Side-chain recognition between a minibinder and an LprI-like domain

A single tyrosine lies among the charged, polar and aliphatic side chains of a mostly helical site on the target, the lysozyme inhibitor LprI-like N-terminal domain-containing protein from Erwiniaceae.

Target sequence: MKKIKFLLICSLVTCTGFSYASSKLPDILSNKEVDLCSSKFGDNNDECLSEISNKSELSLKQVYDQKLKNIESFDYNLWWMGSEEQKQQMITKFKASQKTWINYRDTFCQAAVTSAQSTHDLGKVTTSCILNMNERRIEEINFVNTNMTD

Starting minibinder, 80 residues: SPPDLDWPRRFIQAALNAKTPDHAIDLLSNVLSFLKGNKKWQDPDDPEDAKVIAEIEALQAEAKRYLAIFRAEAERLRNQ

Predicted complex (target, then binder):
């Protein structure tokens, strides 16, 4: 009887591990900074949402601008068969990738907030989506290694 | 390719249909934050981006006019 109950407990623990993962699914429309705006200032603090949104966009732009400077400063003479044209192509494609990504983010978030479109929460969930997308993009840009060595 | 500005137009329309001035203010403030952020990614020396900047600035002006109207209405209702 104890071994049978132990086997059931082990099965429940395995299922419980899966259930814990399922009960904490990421939500693109939820963001802790947005929740803090609501917690601190109630329902009518659009200034808080605008402030954290502006901060998020500035952080993304700062990370992008710094990486672009790193790419522009890259010593192409260290490249086997490197050229100024190849450097200019790298700069052009990095700029284009960011422009395309901004349009992707905006379109994705429009689709993601569809269920909230007729609610009083539209500003909150939109801000949450933008902030969450920007944080992930900052990570992606930081993965571009401009000083690749062994 | 140019940004899809359907988002800010939809938010302006939602603000015009909002039940309260405070809800309209929230929607319009969100529009203005979005437009300000997107404008930073446009290059004014690129002719296609210059067209996008002009469209963004027109939407900013429209949203700011409505925002001023709804802020005045919200203040009026608080003083009743």
């Amino acid at each position: 009887m104890k071994k049978i109950k132990f086997l059931l407990i082990c099965s429940l623990v395995t299922c419980t591990g899966f259930s814990y993962a399922s009960s904490k699914l990421p939500d693109i429309l939820s963001n802790k900074e947005v929740d803090l705006c609501s917690s601190k200032f109630g329902d009518n603090n659009d200034e808080c949402l605008s402030e954290i949104s502006n901060k998020s966009e500035l952080s993304l732009k700062q990370v992008y601008d710094q990486k672009l400077k790193n790419i522009e400063s890259f010593d192409y003479n260290l490249w086997w068969m490197g050229s100024e044209e190849q450097k200019q192509q790298m700069i052009t494609k990095f700029k284009a990738s960011q422009k395309t990504w901004i349009n992707y983010r905006d379109t994705f978030c429009q689709a993601a907030v569809t269920s909230a479109q007729s609610t009083h929460d539209l500003g909150k969930v939109t801000t949450s989506c933008i902030l969450n997308m920007n944080e992930r993009r900052i990570e992606e840009i930081n993965f571009v290694n401009t000083n690749m060595t062994d | 390719s140019p940004p899809d500005l359907d988002w800010p137009r939809r938010f302006i329309q939602a603000a015009l249909n909002a039940k309260t001035p405070d809800h309209a203010i929230d929607l319009l403030s969100n529009v203005l934050s979005f437009l300000k952020g997107n404008k930073k990614w446009q290059d004014p020396d690129d002719p296609e981006d210059a067209k996008v900047i002009a469209e963004i600035e027109a939407l900013q002006a429209e949203a700011k006019r409505y925002l001023a109207i709804f802020r005045a209405e919200a203040e009026r209702l608080r003083n009743q």

That tyrosine, target Tyr64, meets Trp41 in the binder's helix 2, which supplies most of the starting interface. Each variant is compared with the parent sequence, meaning the best design up to that point. All structures and changes in binding described here are computed, and none is measured.

(1) Pro3Lys + Asp22Asn ranks lower than the parent sequence. Pro3, in the binder's opening loop, only grazes target Asn103, as Asp22 in helix 2 does target Asn44. The variant cannot be placed reliably on the target, and such faint contacts do not explain the loss.

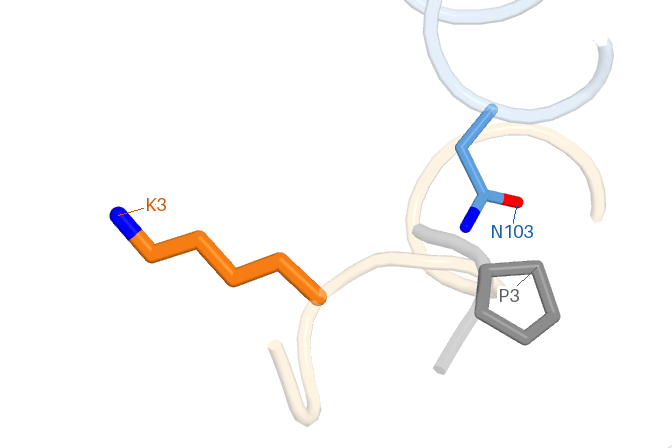
Pro3Lys laid onto the parent's pose near target Asn103, with the old side chain gray, the new one orange and target residues blue. Here and below, any dashes link polar atoms that lie close in one sampled model; a bond that most other predictions lack is treated as absent in the text.

(2) Phe11His + Gly37Glu is a predicted loss. Phe11 in helix 1 rests against target Leu122 and Thr126, while Gly37 in helix 2 brushes target Glu57. A new carboxylate might repel that glutamate, but the variant's pose is too uncertain to tell.

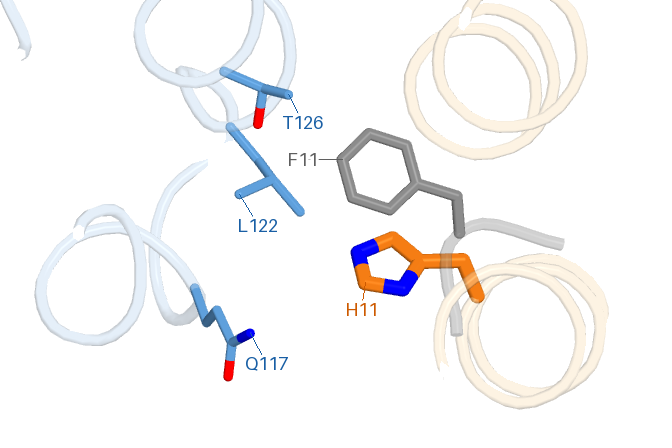
Phe11His with target Gln117, Leu122 and Thr126.

(3) Leu27Ile + Asp49Phe underperforms in silico. In the parent, Leu27 in helix 2 contacts target Leu122, and Asp49 in helix 3 forms a salt bridge with target Lys99. No dependable pose emerges, though phenylalanine cannot supply that charge pair.

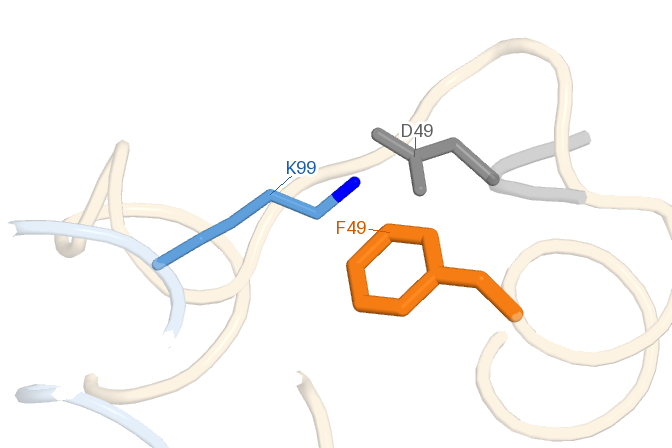
Asp49Phe laid onto the parent's pose beside target Lys99.

(4) Asn38Phe is expected to reduce affinity. Asn38 in helix 2 hydrogen-bonds to target Asp106. The new geometry is unresolved, but a bulky ring with no donor is probably a poor neighbor for the carboxylate.

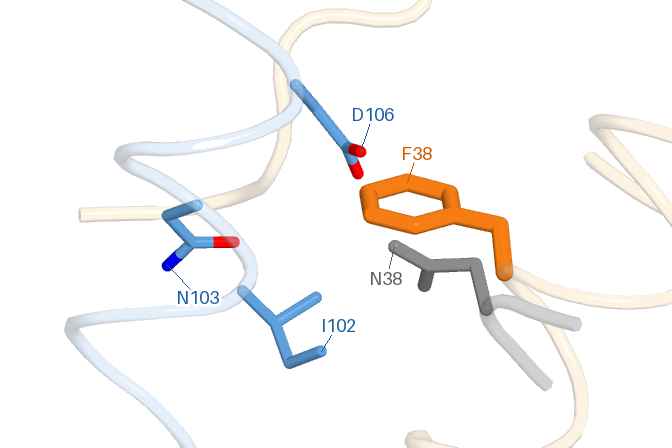
Asn38Phe with target Ile102, Asn103 and Asp106.

(5) Trp41Met + Gln42Trp ranks lower. Trp41 nestles among target Leu60, Lys61, Tyr64, Gln98 and Ile102, whereas the binder's loop residue Gln42 has no lasting partner. The variant lacks a trustworthy pose; a tryptophan one position along may be no substitute for the indole in this pocket.

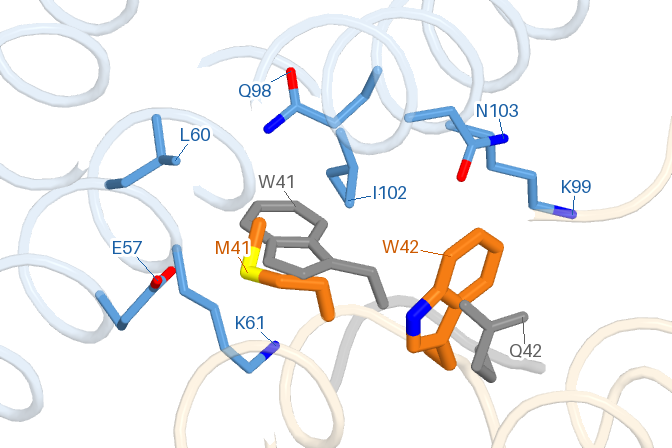
Trp41Met + Gln42Trp with target residues including Leu60, Lys61, Gln98 and Ile102.

(6) For Phe11His + Trp41Val, the prediction is a loss. Histidine brings polarity to the contact with target Leu122, and valine is probably too short for the pocket around target Tyr64. The binder's placement is uncertain, and the two effects cannot be separated.

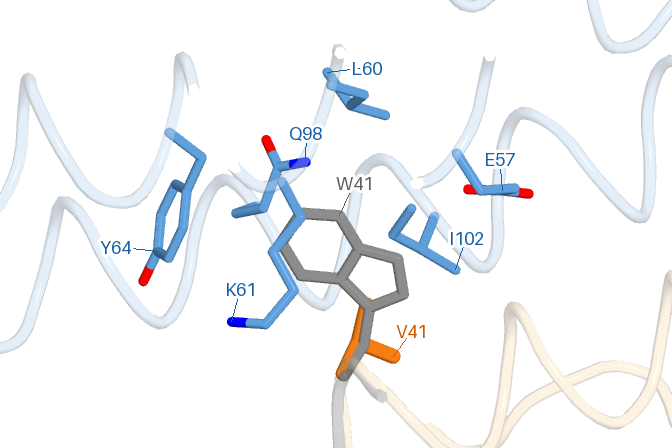
Trp41Val laid onto the parent's pose near target Leu60, Lys61, Tyr64 and Ile102.

(7) Trp7Tyr ranks about level with the parent sequence, which is retained. Trp7 in helix 1 covers target Asp106, Cys109, Gln110 and Thr126, while tyrosine keeps only the Gln110 contact. The larger ring's extra reach appears to add little.

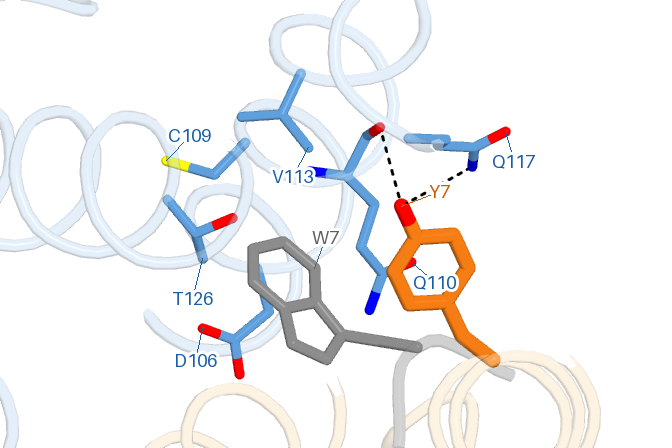
Trp7Tyr near target Asp106, Cys109, Gln110 and Thr126.

(8) Ile25Lys is a predicted gain and becomes the parent sequence. Ile25 in helix 2 scarcely reaches target Asp46. Lysine lies against that aspartate, forms a salt bridge with it and hydrogen-bonds to target Asn44, while binder Arg71 gains a salt bridge to target Glu47. Positive charge seems to suit this acidic patch.

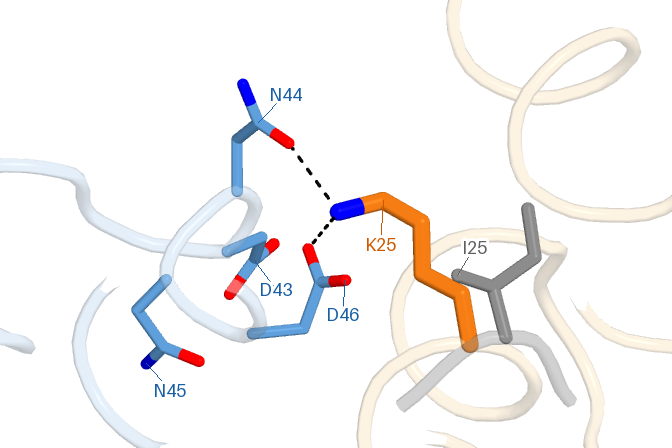
Ile25Lys with target Asp43, Asn44, Asn45 and Asp46.

(9) His23Glu underperforms in silico. The histidine in helix 2 leans on target His120, whereas glutamate only skims target Thr119, and binder Arg71 loses its packing against target Glu47. Giving up the contact between the rings is a plausible cause.

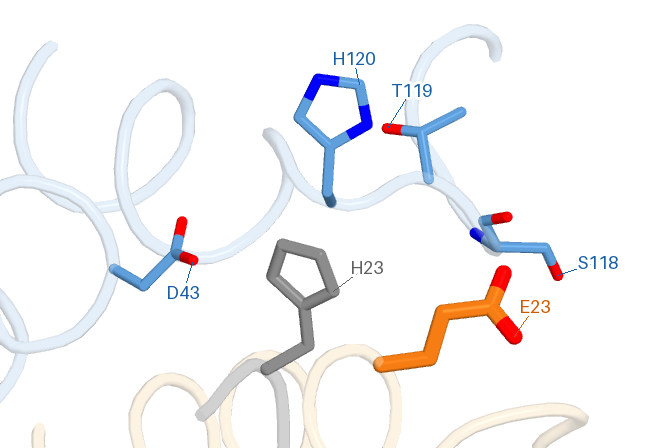
His23Glu with target Asp43, Ser118, Thr119 and His120.

(10) Phe11Gln + Gly37Arg ranks far higher, and both swaps are carried forward. Where glycine offered almost nothing, Arg37 stretches along target Glu57 and Ile130 and forms a salt bridge with target Asp106, despite the like charge of target Arg105 nearby. Gln11 gives up target Leu122 for a faint contact with target Gln117. The pose shifts: binder Pro2, His23 and Asp26 engage target Asn103, Ser118 and His120, respectively, while binder Lys25 loses its hydrogen bond and salt bridge. The arginine's contacts suggest an explanation, but this variant isolates neither swap.

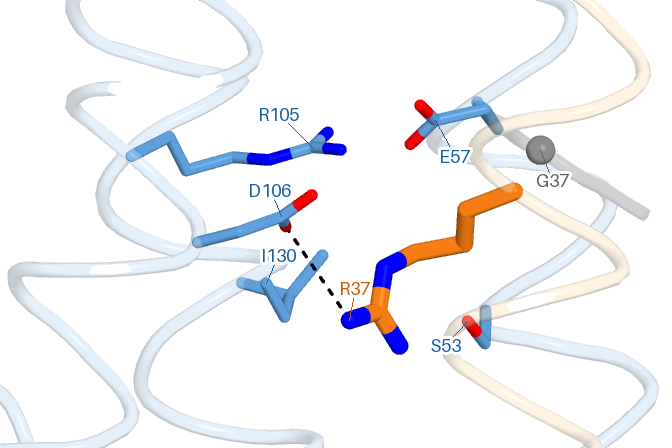
Gly37Arg with target Ser53, Glu57, Arg105, Asp106 and Ile130.

(11) Leu27Phe + Asp49Glu is expected to reduce affinity. Binder position 27 remains marginal beside target Gln117, and Glu49 preserves the salt bridge to target Lys99. Binder Asn30 loses its packing against target Leu122, but the contacts give no clear cause.

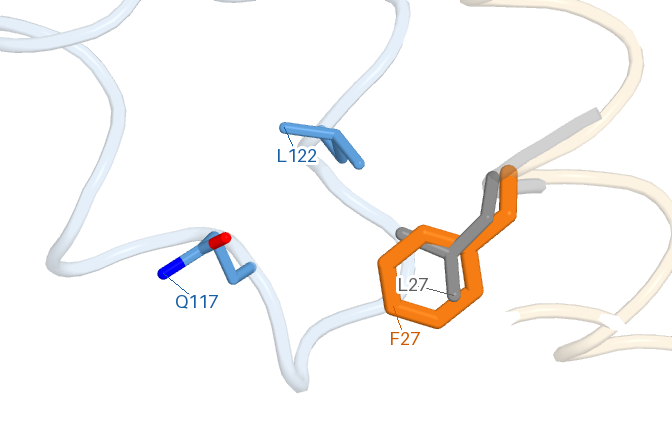
Leu27Phe with target Gln117 and Leu122.

(12) Asn38Trp + Trp41Thr brings a large predicted loss. It removes both the amide that bonds to target Asp106 and the pocket-filling indole, which in this parent also hydrogen-bonds to target Glu57. With no credible pose, too much bulk at one position and too little at the other remains an inference.

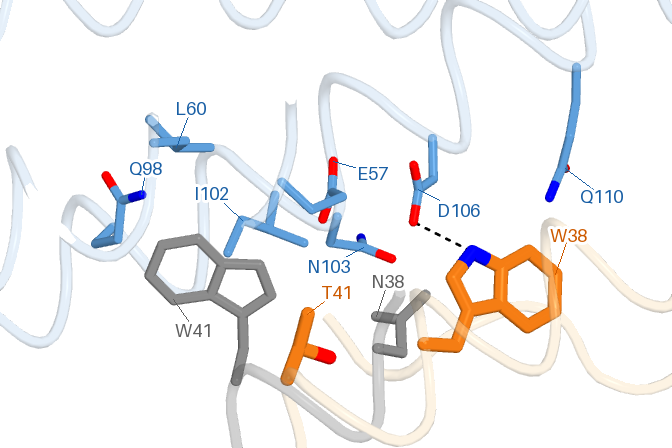
Asn38Trp + Trp41Thr near target Glu57, Leu60, Ile102 and Asp106.

(13) Ser29Leu + Lys40Ile outperforms the parent sequence in silico and replaces it. Both positions lie in helix 2. Leu29 settles against target Asp46, which serine hardly reached, and Ile40 trades a hydrogen bond to target Asn54 for broader packing across target Glu57, Leu58 and Lys61. Binder Arg71 also gains a salt bridge to target Asp46. Either swap may help by covering nonpolar surface, which even charged side chains offer along their carbon stems.

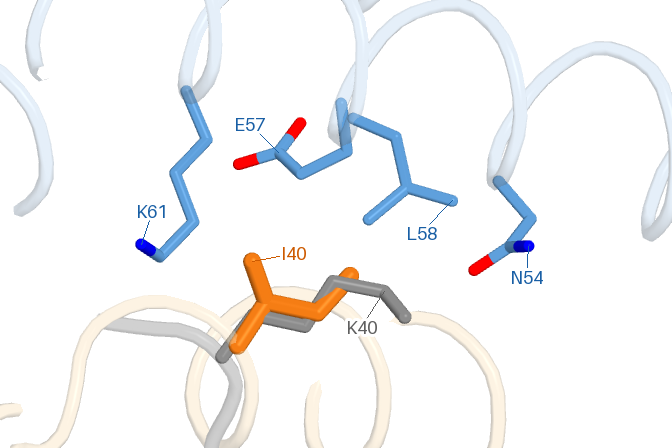
Lys40Ile with target Asn54, Glu57, Leu58 and Lys61.

(14) Leu27Ile + Arg37Trp ranks far lower. Ile27 stays as peripheral as leucine. Trp37 lies against target Asn54, Glu57 and Leu58, hydrogen-bonding to the asparagine, but abandons target Asp106 and Ile130; binder Asp26 also lets go of target His120. The new contacts apparently fail to repay those lost.

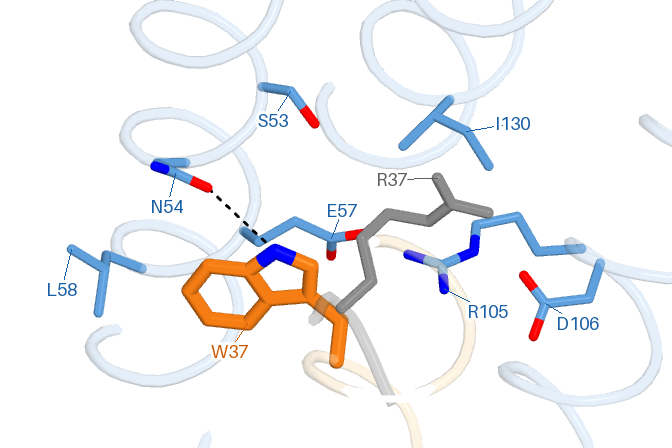
Arg37Trp near target Asn54, Glu57, Leu58, Asp106 and Ile130.

(15) Pro2Gly leaves predicted binding essentially unchanged and is not adopted. This loop position bonds to target Asn103 through its backbone, which glycine does too. Binder Ser1 loses its own backbone bond to that residue at no evident cost.

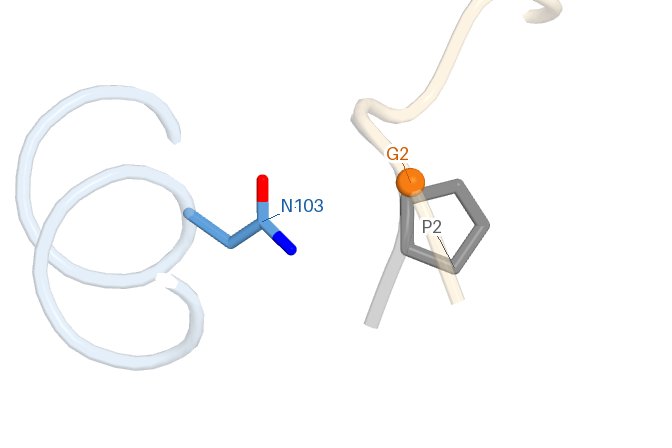
Pro2Gly with target Asn103.

(16) Arg37Ile + Asn38Ile underperforms in silico. Ile37 touches target Ser53 and Glu57, and Ile38 only grazes target Asp106. That carboxylate loses both its salt bridge and its hydrogen bond to the binder, a likely cost despite new contacts from binder Ser33.

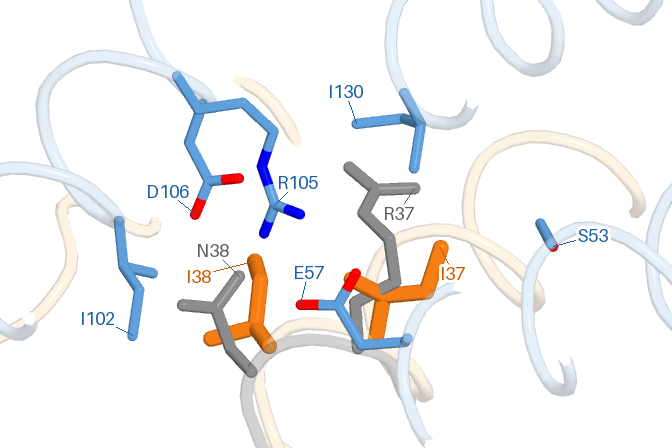
Arg37Ile + Asn38Ile near target Ser53, Glu57, Asp106 and Ile130.

(17) Arg37Phe is expected to reduce affinity sharply. The ring sits against target Ser53, Asn54 and Glu57, replacing neither the salt bridge to target Asp106 nor the contact with target Ile130. This single swap isolates position 37 and suggests that arginine's charge and reach matter more than bulk.

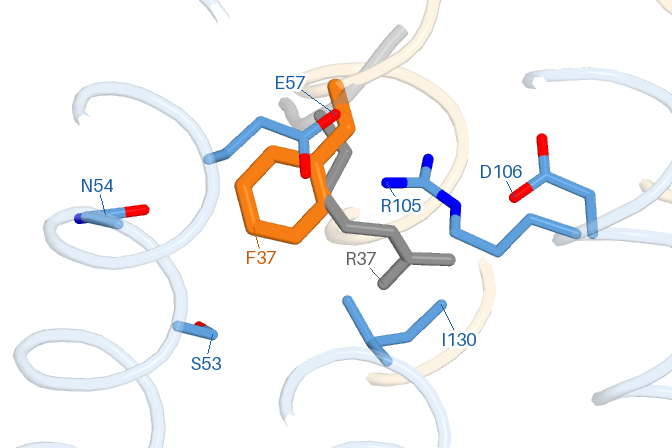
Arg37Phe near target Ser53, Asn54, Glu57 and Asp106.

(18) Asp26Glu + Phe34Ala ranks lower. In helix 2, Glu26 still touches target His120 but moves its hydrogen bond to the backbone of target Gly123. Ala34 loses the phenyl ring's contact with target Asp106, and binder Arg37 loses its salt bridge there. The ring may support that bridge, although neither swap is tested alone.

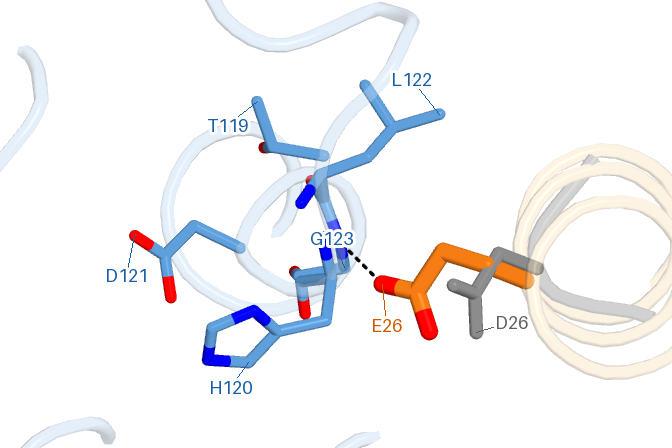
Asp26Glu near target His120, Leu122 and Gly123.

The best design overall is variant 13, which carries Phe11Gln + Ile25Lys + Ser29Leu + Gly37Arg + Lys40Ile. It ranks far higher than the start, and its interface is predicted with confidence.

Final sequence: SPPDLDWPRRQIQAALNAKTPDHAKDLLLNVLSFLKRNKIWQDPDDPEDAKVIAEIEALQAEAKRYLAIFRAEAERLRNQ

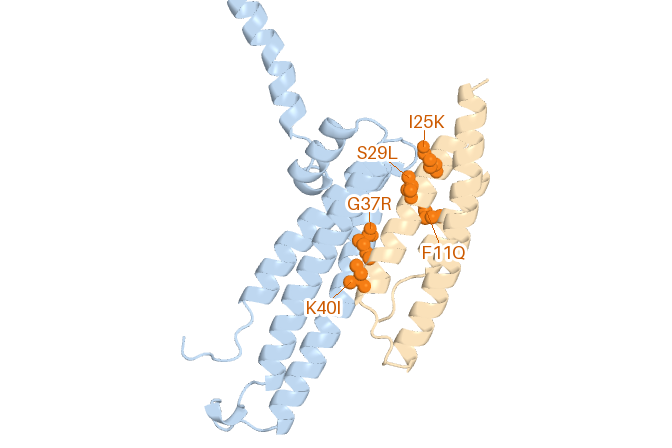
The final complex, with the target pale blue, the binder pale orange and side chains that differ from the start as orange spheres.

The predictions favor a binder whose helix 2 surrounds target Asp106 and fills the pocket beside target Tyr64. On the binder, that means a long cation, arginine, at 37, a small hydrogen-bond donor at 38, tryptophan at 41 and probably a phenyl ring at 34. The evidence for the last two comes only from paired swaps.

Around this core, the predictions favor histidine at binder position 23, lysine over isoleucine at 25, although its initial salt bridge does not persist, and aliphatic side chains at 29 and 40, taken together. Binder Asp26 and Asp49 are reasonable to keep opposite target His120 and Lys99, while binder positions 2 and 7 tolerate glycine and tyrosine, respectively. The changes to avoid, on this computed evidence, are hydrophobic replacements at 37 or 38, a smaller side chain at 41 and glutamate at 23.